Nanobody edits against a Thiotrichales response regulator

The target is a response regulator receiver domain-containing protein from Thiotrichales.

Target sequence: MEQALIILLVEDETTYAQLLELFLLDYGHQIHKAHNLADAQQLLENKFDLLITDMNLPDGDGNQLVQLAREKWPDLAVIFMTGYMNNVKISNKIDQENKTFFFKKPFSLKQLLEGISLITQQPHCE

Starting nanobody, numbered sequentially along the chain: EVQLVESGGGLVQAGGSLRLSCVASGITERFLAFAWYRQPPGNERDWVATIFKKMDMYADSVKGRFTVSRDNAKNTLYLQMNSLEPEDTATYYCWDAFENIWGQGTLVTVSS

The two are predicted to dock like this:
Amino acid sequence: MEQALIILLVEDETTYAQLLELFLLDYGHQIHKAHNLADAQQLLENKFDLLITDMNLPDGDGNQLVQLAREKWPDLAVIFMTGYMNNVKISNKIDQENKTFFFKKPFSLKQLLEGISLITQQPHCE
Amino acid sequence: EVQLVESGGGLVQAGGSLRLSCVASGITERFLAFAWYRQPPGNERDWVATIFKKMDMYADSVKGRFTVSRDNAKNTLYLQMNSLEPEDTATYYCWDAFENIWGQGTLVTVSS
């Protein structure tokens, strides 16, 4: 069995979320979806290997979600997806948080696989 | 390197049809995930349709009117647009989701 991850995907745009879900499922992962912060918090009662979250959610900030999740699981790997968040923030976040990546939307699915491998220390392609 | 070239845009009356083509070159993988987006004048790019393997997905505004398809032998992605409305006026782009490569776009103008 390849090293499957249990991933929580939080994206308010349901069609883009479905594209990401289908892609990650094709690579052997398990995907749980939420479309807002409140639903994601309920799902985070369970442990995940990776949290992929939009930076802006209809009911809050993706940073809030990550802070809450990391109170329970400090080593949770996180990928943020951002449309217009500043580049300085992305650079600084990477330097301060070893298990946090930021991707500007739209980003390549190839880069997503590479990022997942890097922050979870798992080969995505051999 | 992947390159995408759209064609088939033009001027059409409301209620008419157009078929857009997106020819991909430099593809070393098959068409894994491709999408059509459109940018209305003075607005941001909006998602139109996605094709991933045997699944296709559509924005609510175009569902039932637009159909995405592909021809793997010709490395070509298609967007069949029927029952066109003036709000469909936009520059249409194809997008390779796997490589994050965009075409240069083809203009569609729907007159009332």

Every structure and outcome here comes from computational prediction, and none from a laboratory measurement.

Trial 1 makes the binder edits F52Y and F98W. F52, in CDR2, rests against target L22, F23 and D26, while F98, in CDR3, meets target F23, L109 and K110. The result is expected to be a stronger binder and becomes the parent sequence. Y52 adds target L19 and a hydrogen bond to D26, and W98 reaches L113. A new hydroxyl and a broader ring could both contribute.

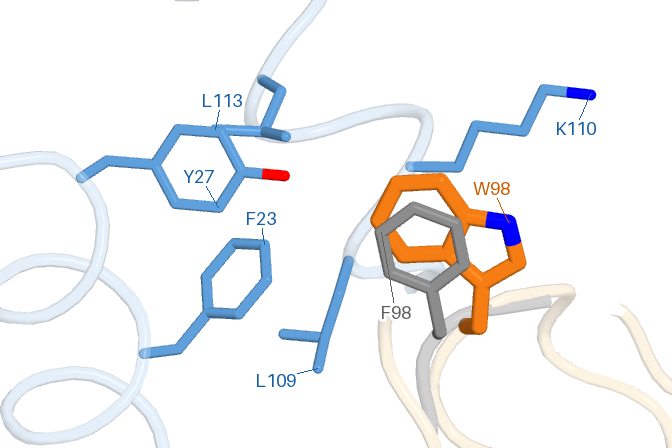
F98W beside target F23, Y27, L109, K110 and L113, with the old side chain gray, the new one orange and target residues blue. In every panel, a dashed line is a polar contact in that particular model; a bond that most other predictions lack is treated as absent in the text.

Trial 2 combines Y52F with A97G. Y52 hydrogen-bonds to target D26, and A97, in CDR3, meets target L109 through both packing and a backbone hydrogen bond. A weaker binder is expected, so the parent sequence stays. F52 loses D26, while G97 keeps the backbone bond but loses the packing. Either the missing hydroxyl or glycine's smaller, more flexible form may be responsible.

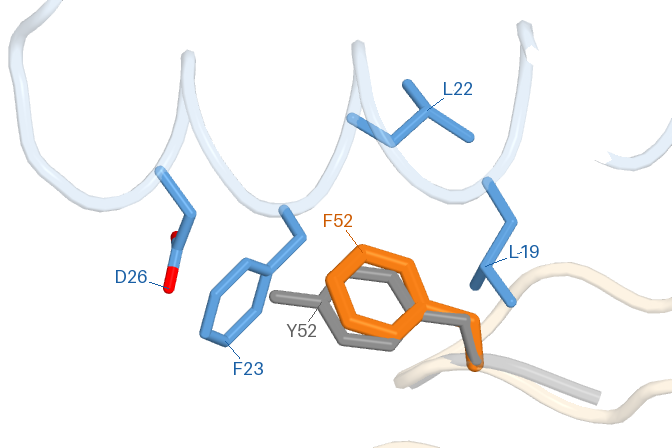
Y52F with target L19, L22, F23 and D26.

Trial 3 introduces F31W and M55F. F31, in CDR1, has no persistent target contact, and M55, in CDR2, lies against target L22. Expected binding is about the same, and neither edit is kept. W31 finds no partner and F55 still meets only L22, so the extra bulk apparently adds little.

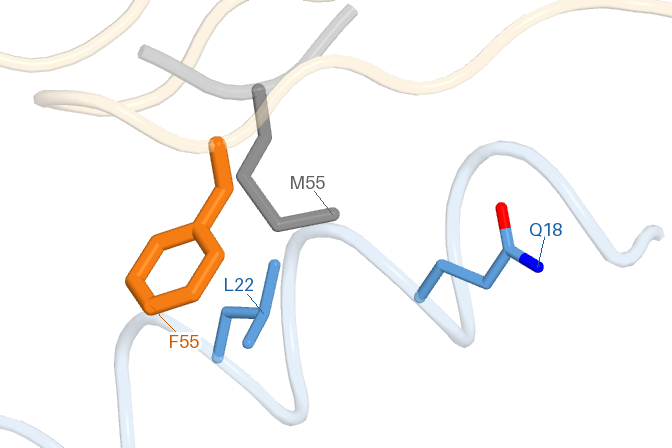
M55F near target Q18 and L22.

Trial 4 pairs Y58H with W98L. Y58, in CDR2, makes no lasting contact, whereas W98 spans target F23, L109, K110 and L113. This design is expected to be a much weaker binder and is dropped. H58 grazes target T15, and L98 loses L109, L113 and the backbone hydrogen bonds. Leucine is probably too small to cover this patch, though H58 may share the cost.

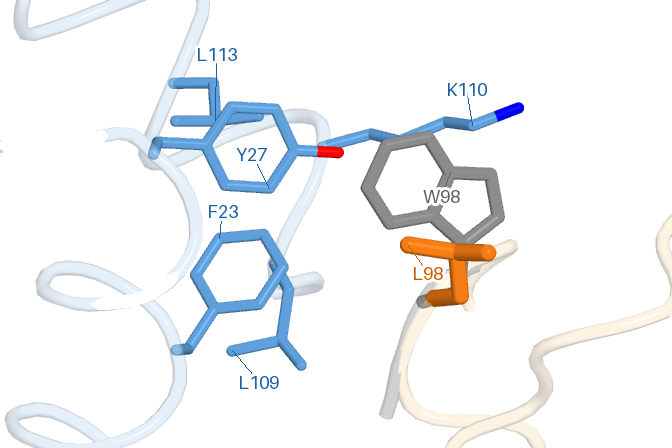
W98L among target F23, Y27, L109, K110 and L113.

Trial 5 makes M57F and Y58K in CDR2, where M57 touches target Q18 and L19 and Y58 has no regular partner. The pair is expected to give a stronger binder and enters the parent sequence. F57 adds target L22, and K58 forms a backbone hydrogen bond with T15. Framework residues Y37, E44 and W47 gain contacts while CDR3 loses some polar ones, suggesting that the binder settles slightly differently as the ring covers more of the target helix.

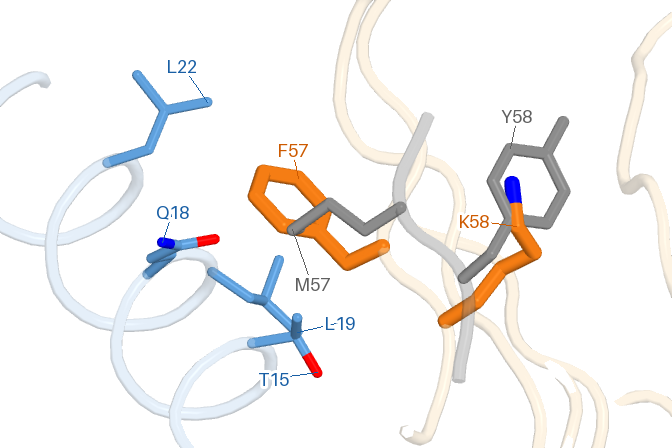
M57F and Y58K beside target T15, Q18, L19 and L22.

Trial 6 tries K58F and A97P. The old residues make backbone hydrogen bonds, K58 with target T15 and A97 with target L109. A much weaker binder is expected, and both edits are discarded. F58 loses its bond and only brushes target E13 and T15, while P97 retains its L109 contacts. The lost bond may matter, as may proline's restriction of the loop.

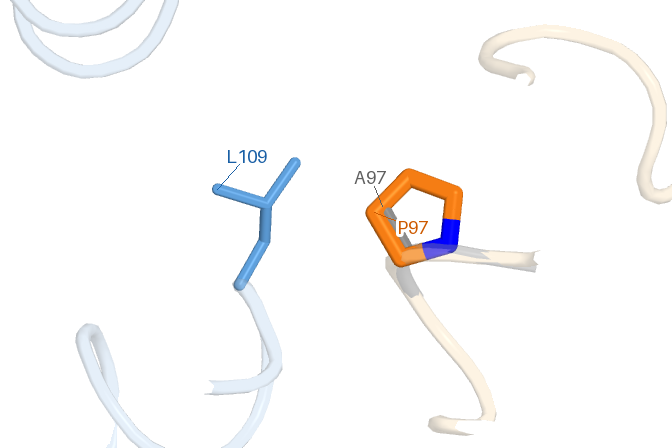
A97P next to target L109.

Trial 7 brings W98F and N100D to CDR3. W98 covers target F23, Y27, L109, K110 and L113, and N100 touches target S108. With expected binding essentially level, the parent sequence stands. F98 gives up Y27 and L113, D100 stays on S108, and binder E99 gains a salt bridge to K110. The smaller ring may suffice, or other changes may offset its losses.

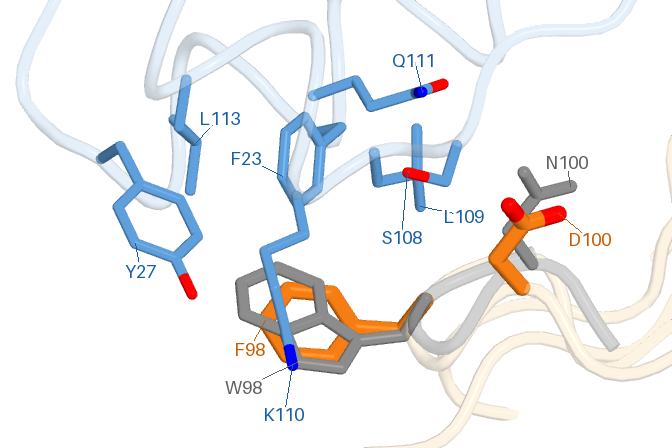
W98F and N100D with target F23, Y27, S108, L109, K110, Q111 and L113.

Trial 8 makes M55A and A97E, replacing residues that touch target L22 and L109, respectively. The design is expected to be neither a stronger nor a weaker binder and is not retained. A55 only skims L22, while E97 preserves the packing and backbone bond with L109. Packing at 55 seems dispensable, and 97 can apparently accommodate a longer side chain.

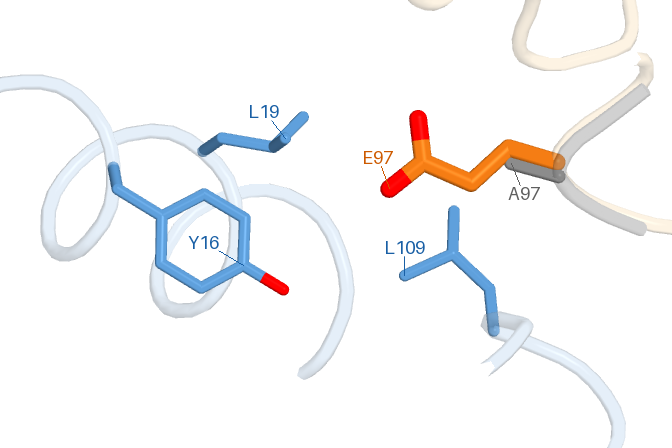
A97E near target Y16, L19 and L109.

Trial 9 combines Y52M and W98K. Y52 contacts target L19, L22, F23, D26 and L109, and W98 shares F23 and L109 while reaching Y27, K110 and L113. The expectation is a much weaker binder, leaving the parent sequence in place. No reliable binding arrangement emerges, so new contacts cannot be described. Removing both rings and putting a charge near hydrophobic residues and target K110 plausibly undermines the interface.

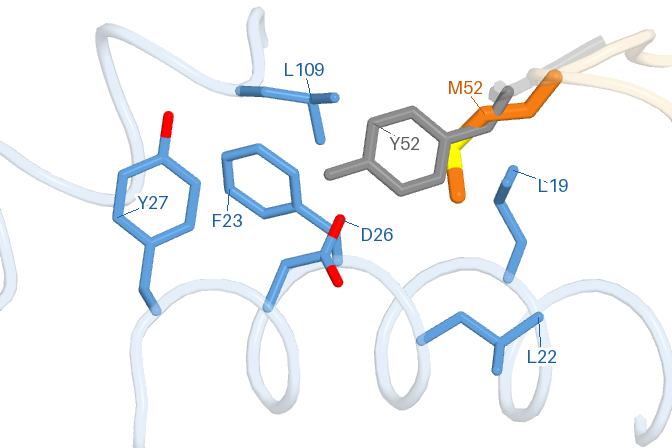
Y52M with target L19, L22, F23, D26, Y27 and L109.

Trial 10 introduces M55F, F57M and A97L. M55 touches target L22, F57 covers Q18, L19 and L22, and A97 meets L109. Together they are expected to make a much weaker binder, and none is kept. F55 and L97 preserve the old contacts, but M57 trades Q18 and L22 for T15, and binder W47 and K58 lose contacts. Since M55F was tolerated earlier, losing the ring at 57 or adding leucine at 97 is the likelier cause.

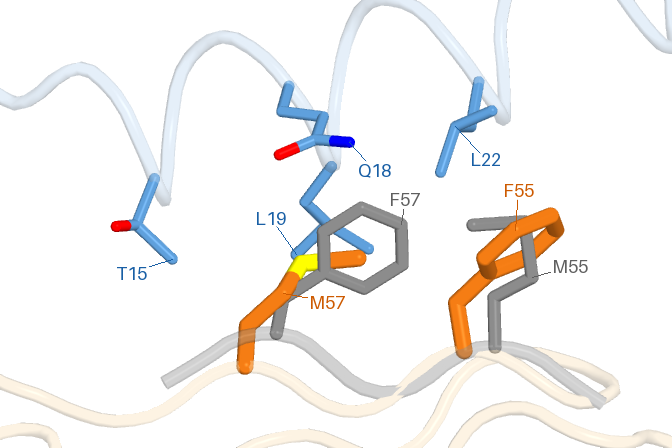
F57M and M55F beside target T15, Q18, L19 and L22.

Trial 11 makes M55N, D56L and N100D. M55 rests on target L22, D56 in CDR2 has no stable partner, and N100 meets target S108. A stronger binder is expected, and all three edits join the parent sequence. N55 still touches L22, L56 finds no steady contact, and D100 lightly touches target S108 and Q111. These contacts do not explain the gain or single out an edit.

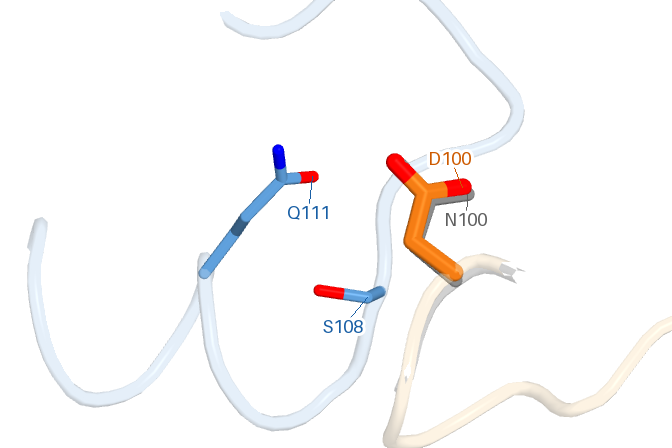
N100D near target S108 and Q111.

Trial 12 pairs Y52M with W98V. Both old rings contact target F23 and L109, and Y52 also hydrogen-bonds to D26. The variant is expected to be a much weaker binder and is set aside. M52 keeps L19, L22 and F23 but loses D26 and L109, and V98 merely grazes S108, L109 and K110. Being hydrophobic seems insufficient without the reach of the rings.

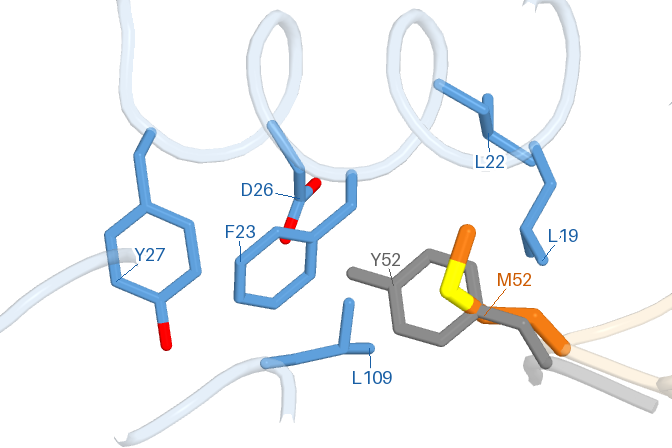
Y52M among target L19, L22, F23, D26, Y27 and L109.

Trial 13 tries Y52D, N55D and E99R. Y52 holds target D26 and the neighboring hydrophobic patch, N55 touches target L22, and E99, in CDR3, has no consistent contact. These edits are expected to yield a much weaker binder and are dropped. None of the new residues keeps a target contact. Aspartate probably suits neither the hydrophobic surface nor acidic D26, and R99 may be repelled by target K110.

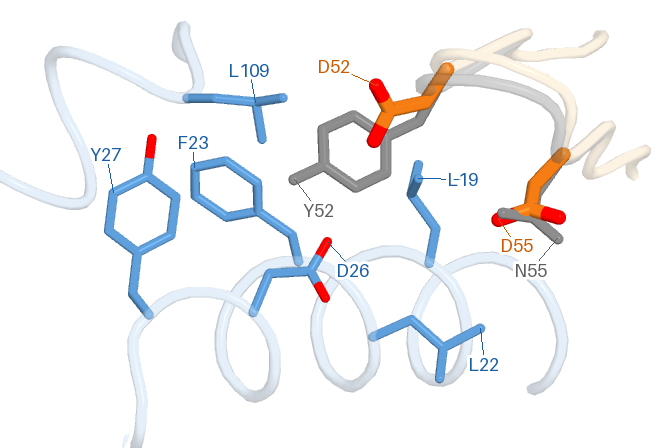
Y52D and N55D with target L19, L22, F23, D26, Y27 and L109.

Trial 14 edits CDR1 with F31L and F34M. F31 now touches target Y27, while F34 has no regular partner. Little change in binding is expected, and the parent sequence holds. Neither new residue makes a lasting contact, but binder W98 picks up Y27, perhaps compensating for a minor loss.

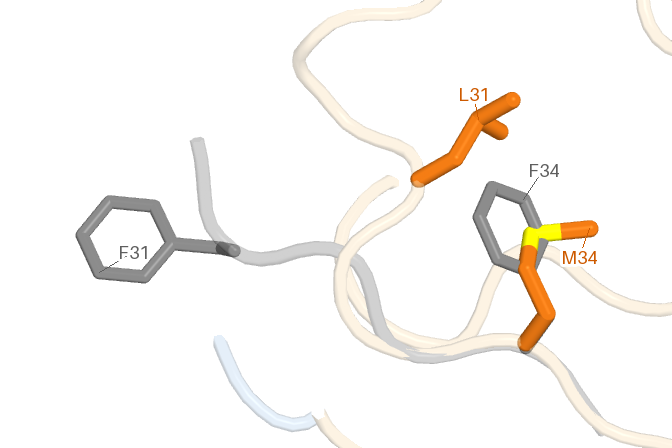
F31L and F34M, with the old binder overlaid on the new pose and no target residue close enough to draw.

Trial 15 makes W95D and D100H in CDR3. W95 lies across target P106, F107 and S108, and D100 brushes S108 and Q111. The outcome is expected to be a weaker binder, so neither edit stays. D95 loses contact, although H100 packs against the same three loop residues and hydrogen-bonds to their backbone. Those new bonds apparently cannot replace tryptophan's broad face.

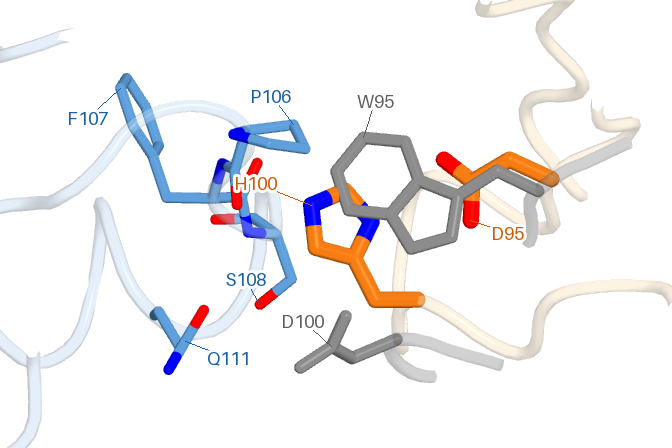
D100H and W95D beside target P106, F107, S108 and Q111.

Trial 16 combines A59E and W95F. A59, in CDR2, lightly touches target E13 and T15, and W95 covers target P106 through S108. Again a weaker binder is expected, and the parent sequence is unchanged. F95 retains only S108, and E59 grazes E13. Reduced loop coverage is a likely cost, and neighboring acidic side chains may add to it.

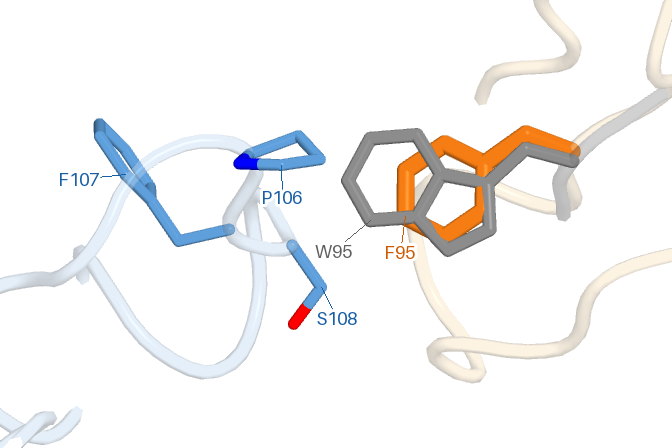
W95F with target P106, F107 and S108.

Trial 17 introduces K53P and A59D in CDR2. K53 forms a salt bridge with target D26, and A59 skims target E13 and T15. The design is expected to be a much weaker binder and is not carried forward. P53 loses the bridge, D59 puts negative charge near E13, and binder W47, K58 and D60 lose contacts at E13 or T15. Lost attraction, new repulsion and proline's rigidity could all contribute.

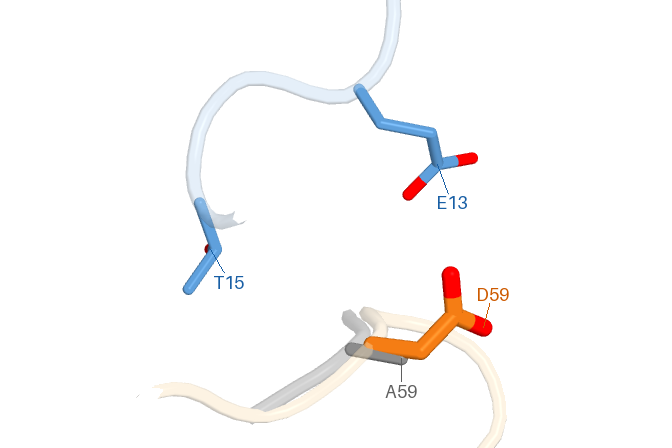
A59D near target E13 and T15.

Trial 18 makes F57L, A97L and W98F. F57 covers target Q18, L19 and L22, A97 bonds to the L109 backbone, and W98 meets F23, L109, K110 and L113. A weaker binder is expected, and the edits are discarded. L97 keeps its bond, but L57 loses L22 and F98 loses F23 and L113. Thinner packing on both target helices is a plausible cause.

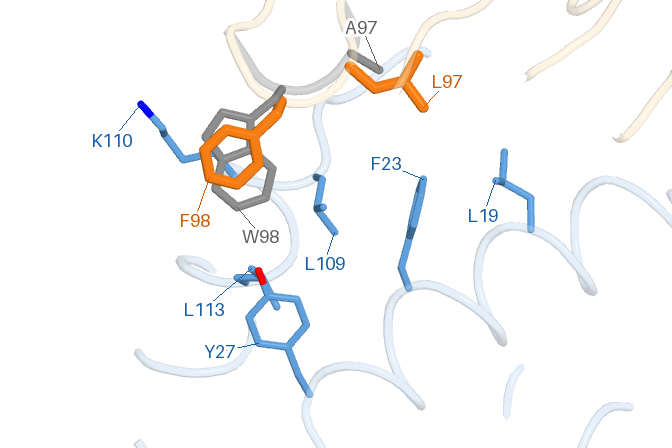
W98F and A97L among target L19, F23, Y27, L109, K110 and L113.

The best design overall comes from trial 11 and carries F52Y, M55N, D56L, M57F, Y58K, F98W and N100D. It has a confidently predicted interface and is expected to be a much stronger binder than the start.

Final sequence: EVQLVESGGGLVQAGGSLRLSCVASGITERFLAFAWYRQPPGNERDWVATIYKKNLFKADSVKGRFTVSRDNAKNTLYLQMNSLEPEDTATYYCWDAWEDIWGQGTLVTVSS

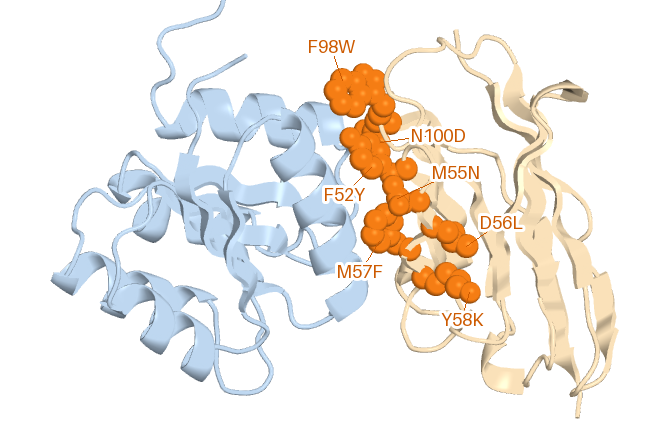
The final complex, with the target pale blue, the binder pale orange and side chains that differ from the start as orange spheres.

The predictions favor broad aromatic side chains over the target's hydrophobic helix surfaces and adjoining loop. Binder Y52 covers target L19, L22, F23 and L109 while offering a hydroxyl to D26. Binder F57 lies on Q18, L19 and L22, W95 on P106 through S108, and W98 on F23, L109, K110 and L113, with phenylalanine sometimes tolerated at 98. Framework Y37, W47 and W102 extend this packing.

Around the rings, the favored design keeps K53 opposite target D26, K58 bonded through its backbone to target T15, and A97 bonded to the target L109 backbone. Binder positions 31 and 55 appear more forgiving. Because edits came in groups, individual effects remain inferences, but the predictions argue against nonaromatic residues at 52, 57, 95 and 98, proline at 53 or 97, glycine or leucine at 97, and added negative charge facing target E13 or D26.